Redesigning a minibinder for an HMA domain-containing protein

The target is an HMA domain-containing protein from Halobacteria.

Target sequence: MVTKLRVRGMGCDGCVDIVSGALSEASGAGDVDVDLASGEATVEGDVDPDELVGKVERAGYEAEVTGAEPVSDDDEE

Starting binder: SPEIEYFYRKLLEEIPEEVAEELIDILRELRENNERYEDMIDILIEAAEEIKENGKVDMDKVYEKLKERVSEEQADMGMELLARIALRVLAELS

This is the structural model for those sequences.
């Protein structure tokens, strides 16, 4: 499962680090990717989307879920 | 930064103790999860503790402390981070 989010309020690489850490705290979170330029984040794992939003918002940023997709990579079952 | 400007305005009205307590809790959690930024976050926690005791803090002094101890980028980041979290807590507890 890959959950996609839109994050607002990130103005620098340090902000990306804060948001990435917050997303990684969610139960079941695997790999996290956050892109500063687009504001897009992806979280691998079976995670509650509301928990992801809550973690980002507690850190002072805005987030909304934009999608969720099953993992279909051959390297991952 | 519009968030920093809004926070300065809120400091004129004094920050409730319960808001400062939640701000401290959030900042301590961020510190534990962001070792790279510990020095920056420690200064923000000191600022939040001063807000808790006095209802306000001198943000120019907070920025000067940040610049003495961390890069200008981290100092700017810290000011923005403090304002964003404080304003969110204010909105949630008001």
């Amino acid at each position: 499962m890959v959950t996609k989010l839109r994050v607002r309020g990130m103005g620098c690489d340090g902000c990306v680090d804060i948001v990435s850490g917050a997303l990684s705290e969610a139960s079941g979170a695997g790999d996290v990717d956050v892109d500063l330029a687009s504001g897009e984040a992806t979280v691998e794992g079976d995670v509650d989307p509301d928990e992801l939003v809550g973690k980002v918002e507690r850190a002072g940023y805005e987030a909304e879920v934009t999608g969720a997709e099953p993992v279909s990579d051959d390297d991952e079952e | 930064s519009p968030e920093i400007e809004y926070f300065y305005r809120k400091l004129l009205e004094e920050i409730p103790e319960e808001v400062a307590e939640e701000l401290i809790d959030i900042l301590r959690e961020l510190r534990e999860n962001n070792e790279r930024y510990e020095d920056m976050i420690d200064i923000l926690i000191e600022a939040a503790e001063e807000i808790k005791e006095n209802g306000k803090v001198d943000m120019d002094k907070v920025y000067e402390k940040l610049k003495e101890r961390v890069s200008e980028e981290q100092a700017d980041m810290g000011m923005e981070l403090l304002a964003r979290i404080a304003l969110r807590v204010l909105a949630e507890l008001s």

All the structures and binding effects described here are computed, and none has been measured.

1. The first candidate is I41F, in the binder's third helix, where Ile41 has no steady contact with the target. In the predictions, this variant looks like a better binder than the starting design, and it becomes the running best. Phe41 rests against target Ile18, binder Met77 shifts from Ile18 to target Cys15, and binder Leu30 picks up target Ala59. The larger ring probably reaches a nonpolar surface that isoleucine could not.

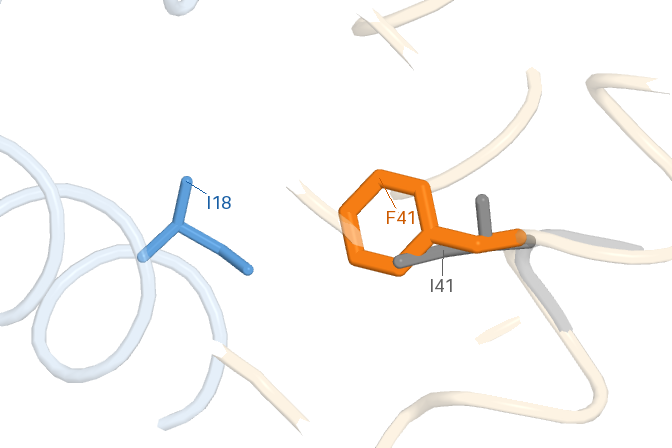
I41F beside target Ile18, with the old side chain in gray, the new one in orange and the target in blue. In every panel, a dashed line is a polar contact in that particular model; the text goes by what most predictions agree on, which may be fewer bonds.

2. Next comes N34M+L81F+R88Y. Binder Asn34 touches target Ile18, Leu81 lies against target Tyr61, and Arg88 leans on target Glu57 and hydrogen-bonds to its backbone. With these edits, affinity is expected to fall sharply. The variant cannot be placed reliably on the target, so its contacts are unknown. Crowding by the new rings or loss of the arginine's hydrogen bond could be responsible, but no single edit can be blamed.

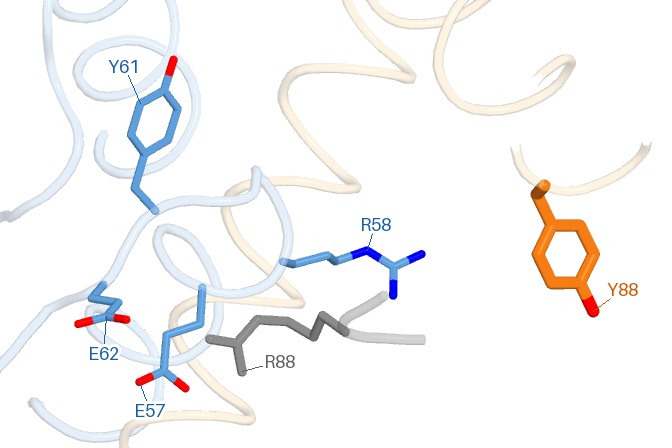
R88Y laid onto the earlier design's pose, near target Glu57, Arg58, Tyr61 and Glu62.

3. R36N+Y37R changes a binder loop. Arg36 forms a salt bridge with target Asp17, while Tyr37 covers target Gly14 and Asp17 and hydrogen-bonds to the latter. When the pair is introduced into the running best, predicted binding declines. Arg37 takes over the salt bridge, Asn36 only grazes Asp17, and the Gly14 contact disappears. New contacts elsewhere with target Ile18 and Gly21 do not compensate. A flat ring likely suits the exposed surface at Gly14 better than a flexible, charged chain.

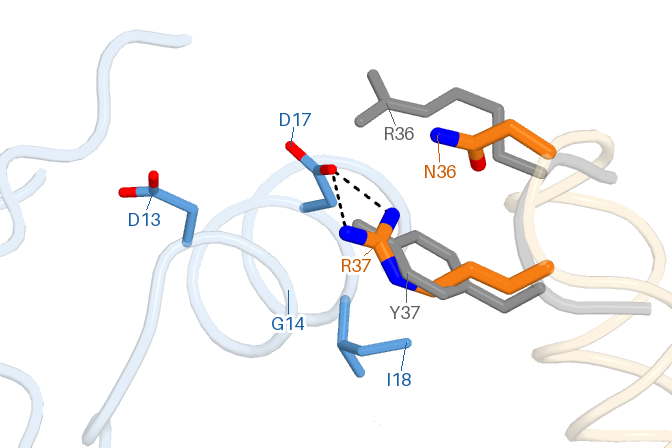
R36N+Y37R with target Asp13, Gly14, Asp17 and Ile18.

4. M77L replaces a methionine in the binder's fifth helix that touches target Cys12, Gly14 and Cys15. Put simply, the binder is predicted to stick about as tightly as before, and the edit is not kept. Leu77 holds on to Gly14 and Cys15 but gives up Cys12. Meanwhile, binder Leu81 reaches target Ile18, and binder Arg84 gains a hydrogen bond to the backbone of target Gly60. These gains may offset the loss.

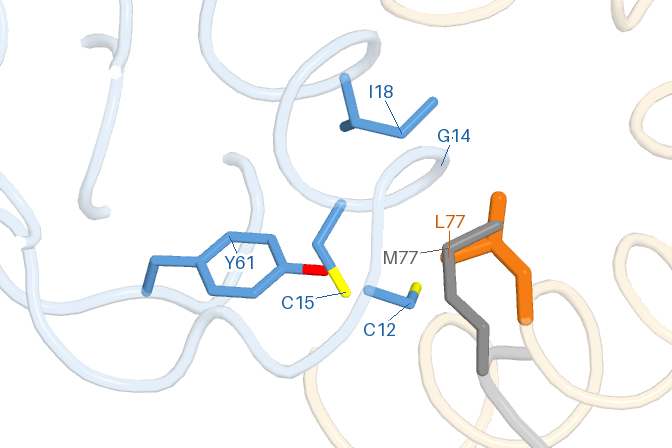
M77L among target Cys12, Gly14, Cys15, Ile18 and Tyr61.

5. L30V+R36P+L81R edits three binder contacts: Leu30 on target Ala59, Arg36 paired with target Asp17, and Leu81 on target Tyr61. Once these edits are in, the modelled complex is weaker. Val30 still meets Ala59, but Pro36 loses the salt bridge. Arg81 touches target Ile18 and Tyr61 and hydrogen-bonds to Tyr61 and the backbones of target Ala59 and Gly60, while binder Arg84 lets go of target Gly9. The new bonds may not repay the lost contacts and the cost of putting a charge in nonpolar surroundings.

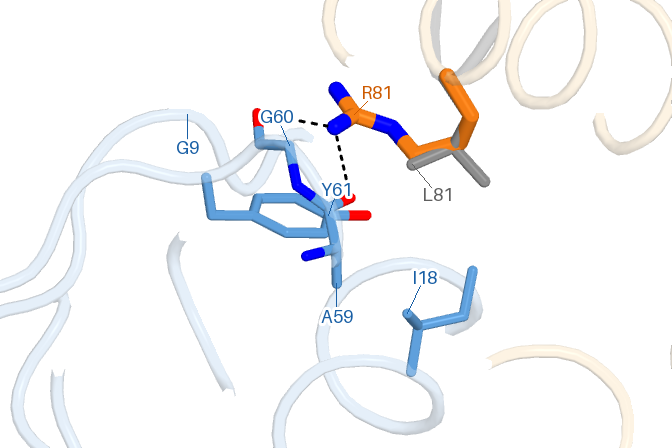
L81R with target Gly9, Ile18, Ala59, Gly60 and Tyr61.

6. The next candidate is D25I+I26V+Y37F. Binder Asp25 brushes target Arg58, Ile26 sits against it, and Tyr37 spans target Gly14 and Asp17. By computation, this variant looks neither better nor worse than the running best, which stays. Ile25 and Val26 meet Arg58 much as their predecessors did. Phe37 loses the hydrogen bond to Asp17 but keeps the packing and adds target Ile18, and binder Arg84 loses its bond to target Gly9. This suggests that the ring at position 37 matters more than its hydroxyl.

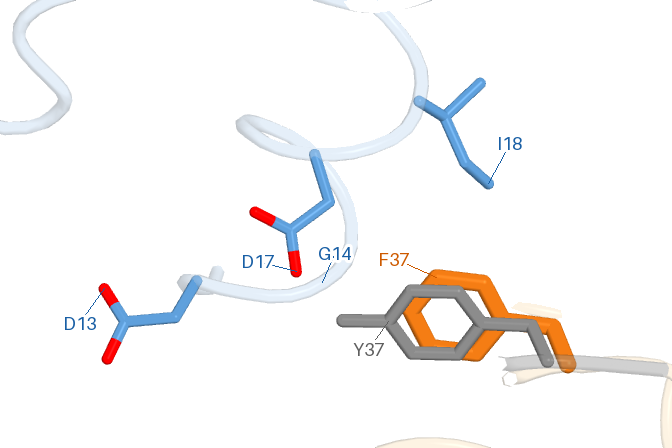
Y37F beside target Asp13, Gly14, Asp17 and Ile18.

7. M77K returns to the binder methionine lying across target Cys12, Gly14 and Cys15. With lysine there, predicted affinity drops steeply. No trustworthy bound arrangement emerges, so there are no new contacts to read. Since leucine is tolerated at this position, the likely problem is charge: lysine would have to shed water against a patch that offers it no salt bridge.

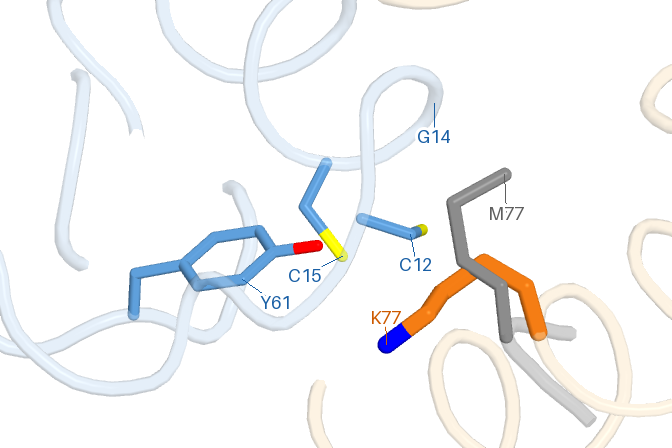
M77K near target Cys12, Gly14, Cys15 and Tyr61.

8. N33S+R36K+M77L alters binder Asn33, which touches target Glu25, along with Arg36 at target Asp17 and Met77 at target Cys12, Gly14 and Cys15. When these enter the running best, computed binding improves, and all three are carried forward. Ser33 fits against target Gly21 and Glu25, hydrogen-bonding to the latter, and Lys36 preserves the salt bridge. Leu77 brings the same contact changes as in candidate 4. Because M77L alone made little difference, the gain plausibly comes from the other edits or from the combination.

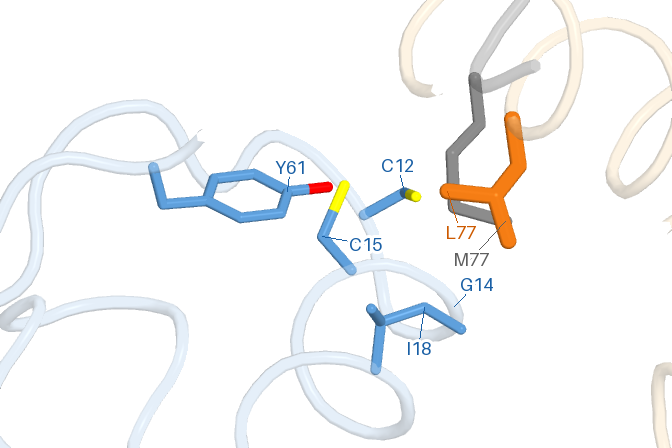
M77L shown with target Cys12, Gly14, Cys15, Ile18 and Tyr61.

9. I85L+V89L lies in the binder's fifth helix, where Ile85 touches target Ala59 and Val89 has no lasting contact. In short, the pair is expected to leave the binder's grip about as it was, and it is not adopted. Leu85 still rests on Ala59, and Leu89 stays out of the interface. Trading similar nonpolar side chains seems to present the target with much the same surface.

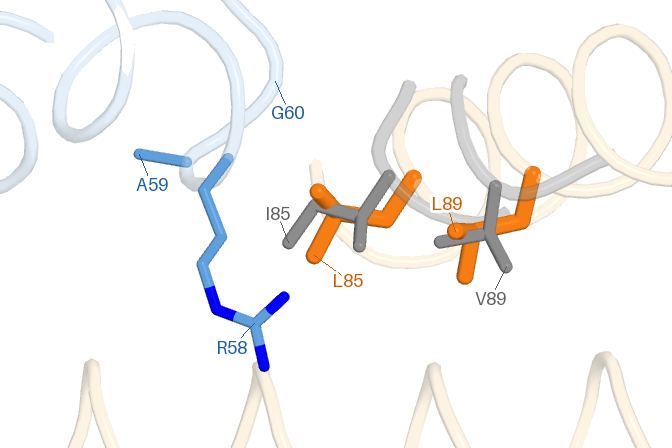
I85L+V89L near target Arg58, Ala59 and Gly60.

10. A83P+I85L again replaces the binder isoleucine on target Ala59, this time along with binder Ala83, which has no steady target contact. With both introduced, the predicted complex is tighter, and this becomes the running best. Leu85 touches Ala59 and Pro83 makes no lasting contact, so the contacts do not explain the gain. Proline can bend a helix and might subtly reposition its neighbors, but that is speculation.

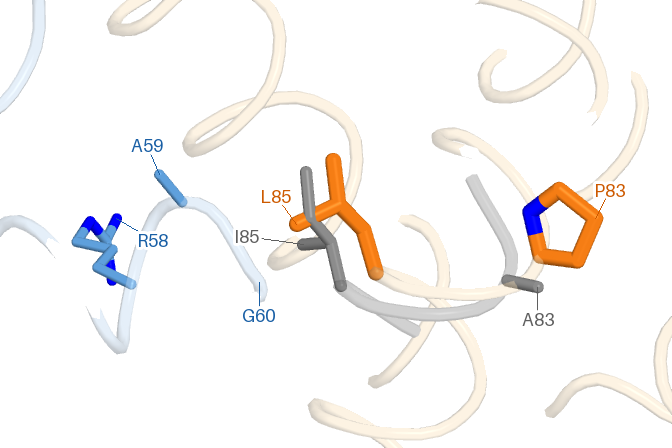
A83P+I85L near target Arg58, Ala59 and Gly60.

11. Y37E exchanges the binder tyrosine that covers target Gly14 and hydrogen-bonds to target Asp17. As modelled, the variant looks like a far worse binder than the running best. Glu37 loses those contacts and puts a negative charge close to Asp17, and binder Arg88 no longer leans on target Glu57. Repulsion on top of losing the ring would explain why this fares worse than the candidate with arginine here.

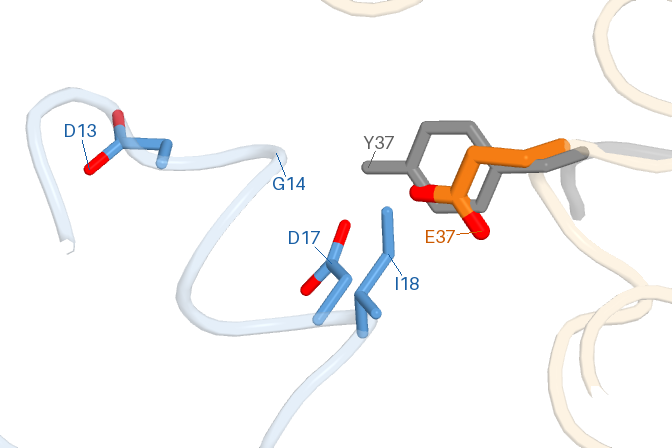
Y37E with target Asp13, Gly14, Asp17 and Ile18.

12. L30V+N34H edits binder Leu30, on target Ala59, and Asn34, on target Ile18. Given these changes, affinity is predicted to decrease. His34 touches target Ile18 and Gly21 and hydrogen-bonds to the Ile18 backbone, but Val30 only skims target Ile18, Arg58 and Ala59. Valine may be too short to fill this space well. Both candidates containing L30V lose ground, although neither tests it alone.

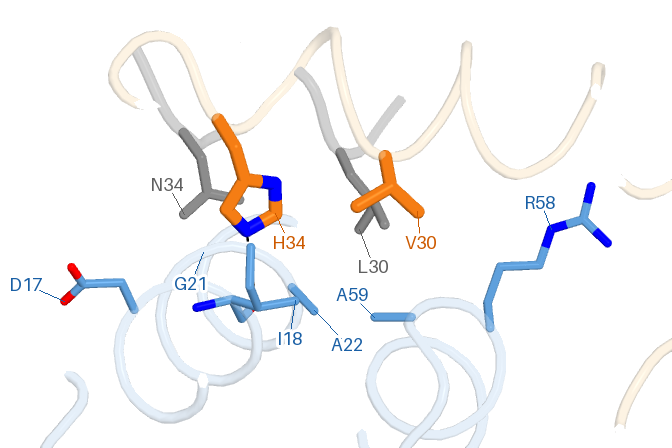
L30V+N34H with target Asp17, Ile18, Gly21, Ala22, Arg58 and Ala59.

13. I26V+E35P+L85I changes binder Ile26, against target Arg58, and Leu85, against target Ala59, plus Glu35, a binder loop residue without a steady partner. Adding these to the running best makes computed binding decline. Val26 keeps Arg58, Pro35 gains no contact, and Ile85 only just reaches Arg58 and Ala59. Looser packing at position 85 may contribute, but isoleucine served about as well as leucine in candidate 9, so the loop proline or the surrounding edits could matter too.

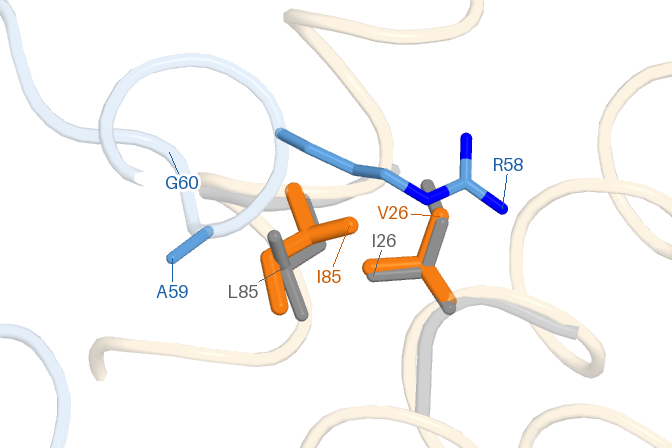
I26V+L85I beside target Arg58, Ala59 and Gly60.

14. R84M replaces a binder arginine that lies along target Gly60 and Tyr61 and hydrogen-bonds to the backbones of target Gly9 and Gly60. Put simply, the edit is predicted to make the binder stick less tightly. Met84 retains the packing but makes neither hydrogen bond. Arginine's polar tip therefore seems useful for holding the target's loops, where backbone oxygens can be free to accept bonds.

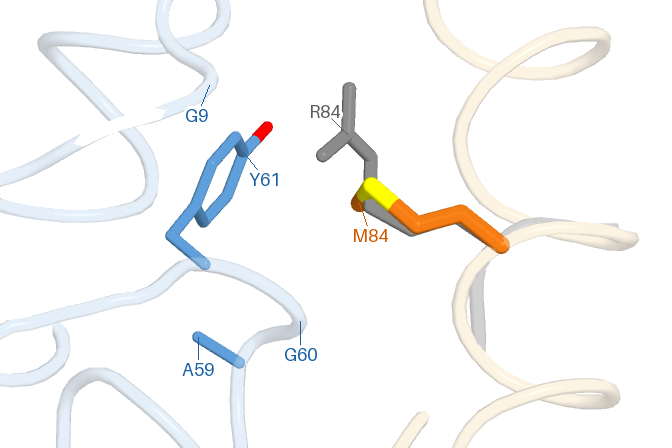
R84M among target Gly9, Ala59, Gly60 and Tyr61.

15. F41Y adds a hydroxyl to the binder ring resting on target Ile18. When it is introduced, the computed complex is weaker. Tyr41 hardly meets Ile18, and binder Asn34 leaves Ile18 to hydrogen-bond with the backbone of target Asp17. Binder Leu77 also loses target Cys15, and Arg84 loses its bond to target Gly9. The hydroxyl probably fits poorly in this nonpolar spot and unsettles the surrounding contacts.

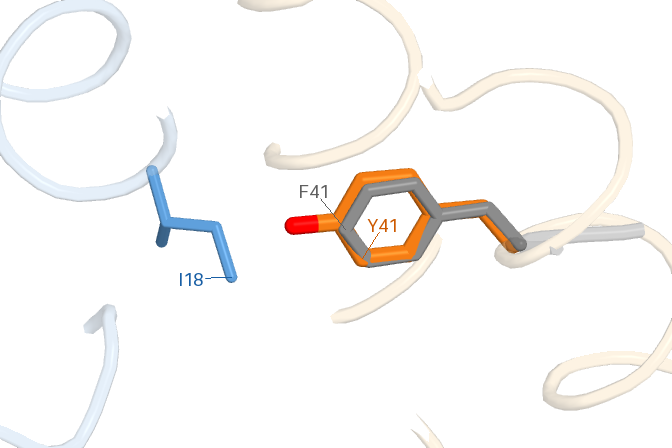
F41Y next to target Ile18.

16. E22R+D25S sits in the binder's second helix, where Glu22 forms a salt bridge with target Arg58 and Asp25 lightly touches the same residue. The variant is predicted to be a worse binder than the running best. Arg22 has no steady contact, though Ser25 gains a hydrogen bond to Arg58. That bond likely cannot make up for removing two negative charges and adding a positive one near the target's arginine.

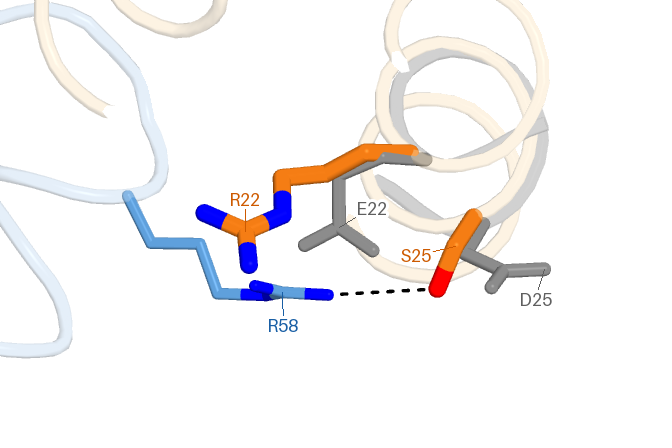
E22R+D25S next to target Arg58.

The best design overall is candidate 10, which carries N33S+R36K+I41F+M77L+A83P+I85L and is predicted to bind far better than the starting design.

Final sequence: SPEIEYFYRKLLEEIPEEVAEELIDILRELRESNEKYEDMFDILIEAAEEIKENGKVDMDKVYEKLKERVSEEQADLGMELLPRLALRVLAELS

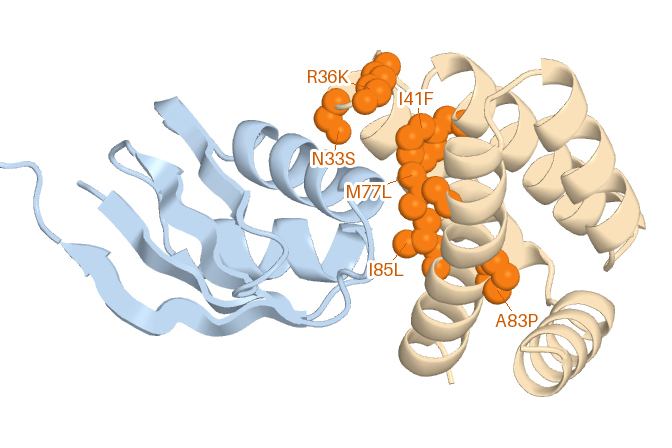
The final complex, with the target in pale blue, the binder in pale orange and side chains that differ from the start as orange spheres.

Against this target, the predictions favor a largely nonpolar center. Binder Phe41 covers target Ile18, with Asn34 alongside, and leucine or methionine at binder position 77 covers target Gly14 and Cys15. Binder leucines at 30 and 85 meet target Ala59, and another at 81 meets target Tyr61. Binder position 37 does best with an aromatic ring over target Gly14 and Asp17.

Around that center, they favor matched polar partners: lysine or arginine at binder position 36 for target Asp17, and binder Glu22 and Glu29 flanking Ile26 for target Arg58. Binder Arg84 bonds to the target backbone at Gly9 and Gly60. Binder Arg88 does the same at target Glu57, and the small Ser33 fits by target Gly21 and Glu25, though neither of these positions is tested alone.

The predictions argue against lysine at binder position 77, a charge in place of the ring at 37, a hydroxyl on the ring at 41 and loss of the hydrogen bonds at 84. Less certainly, because the edits come in groups, they also discourage shortening binder Leu30, putting a charge at 81 and stripping away the acids that face target Arg58.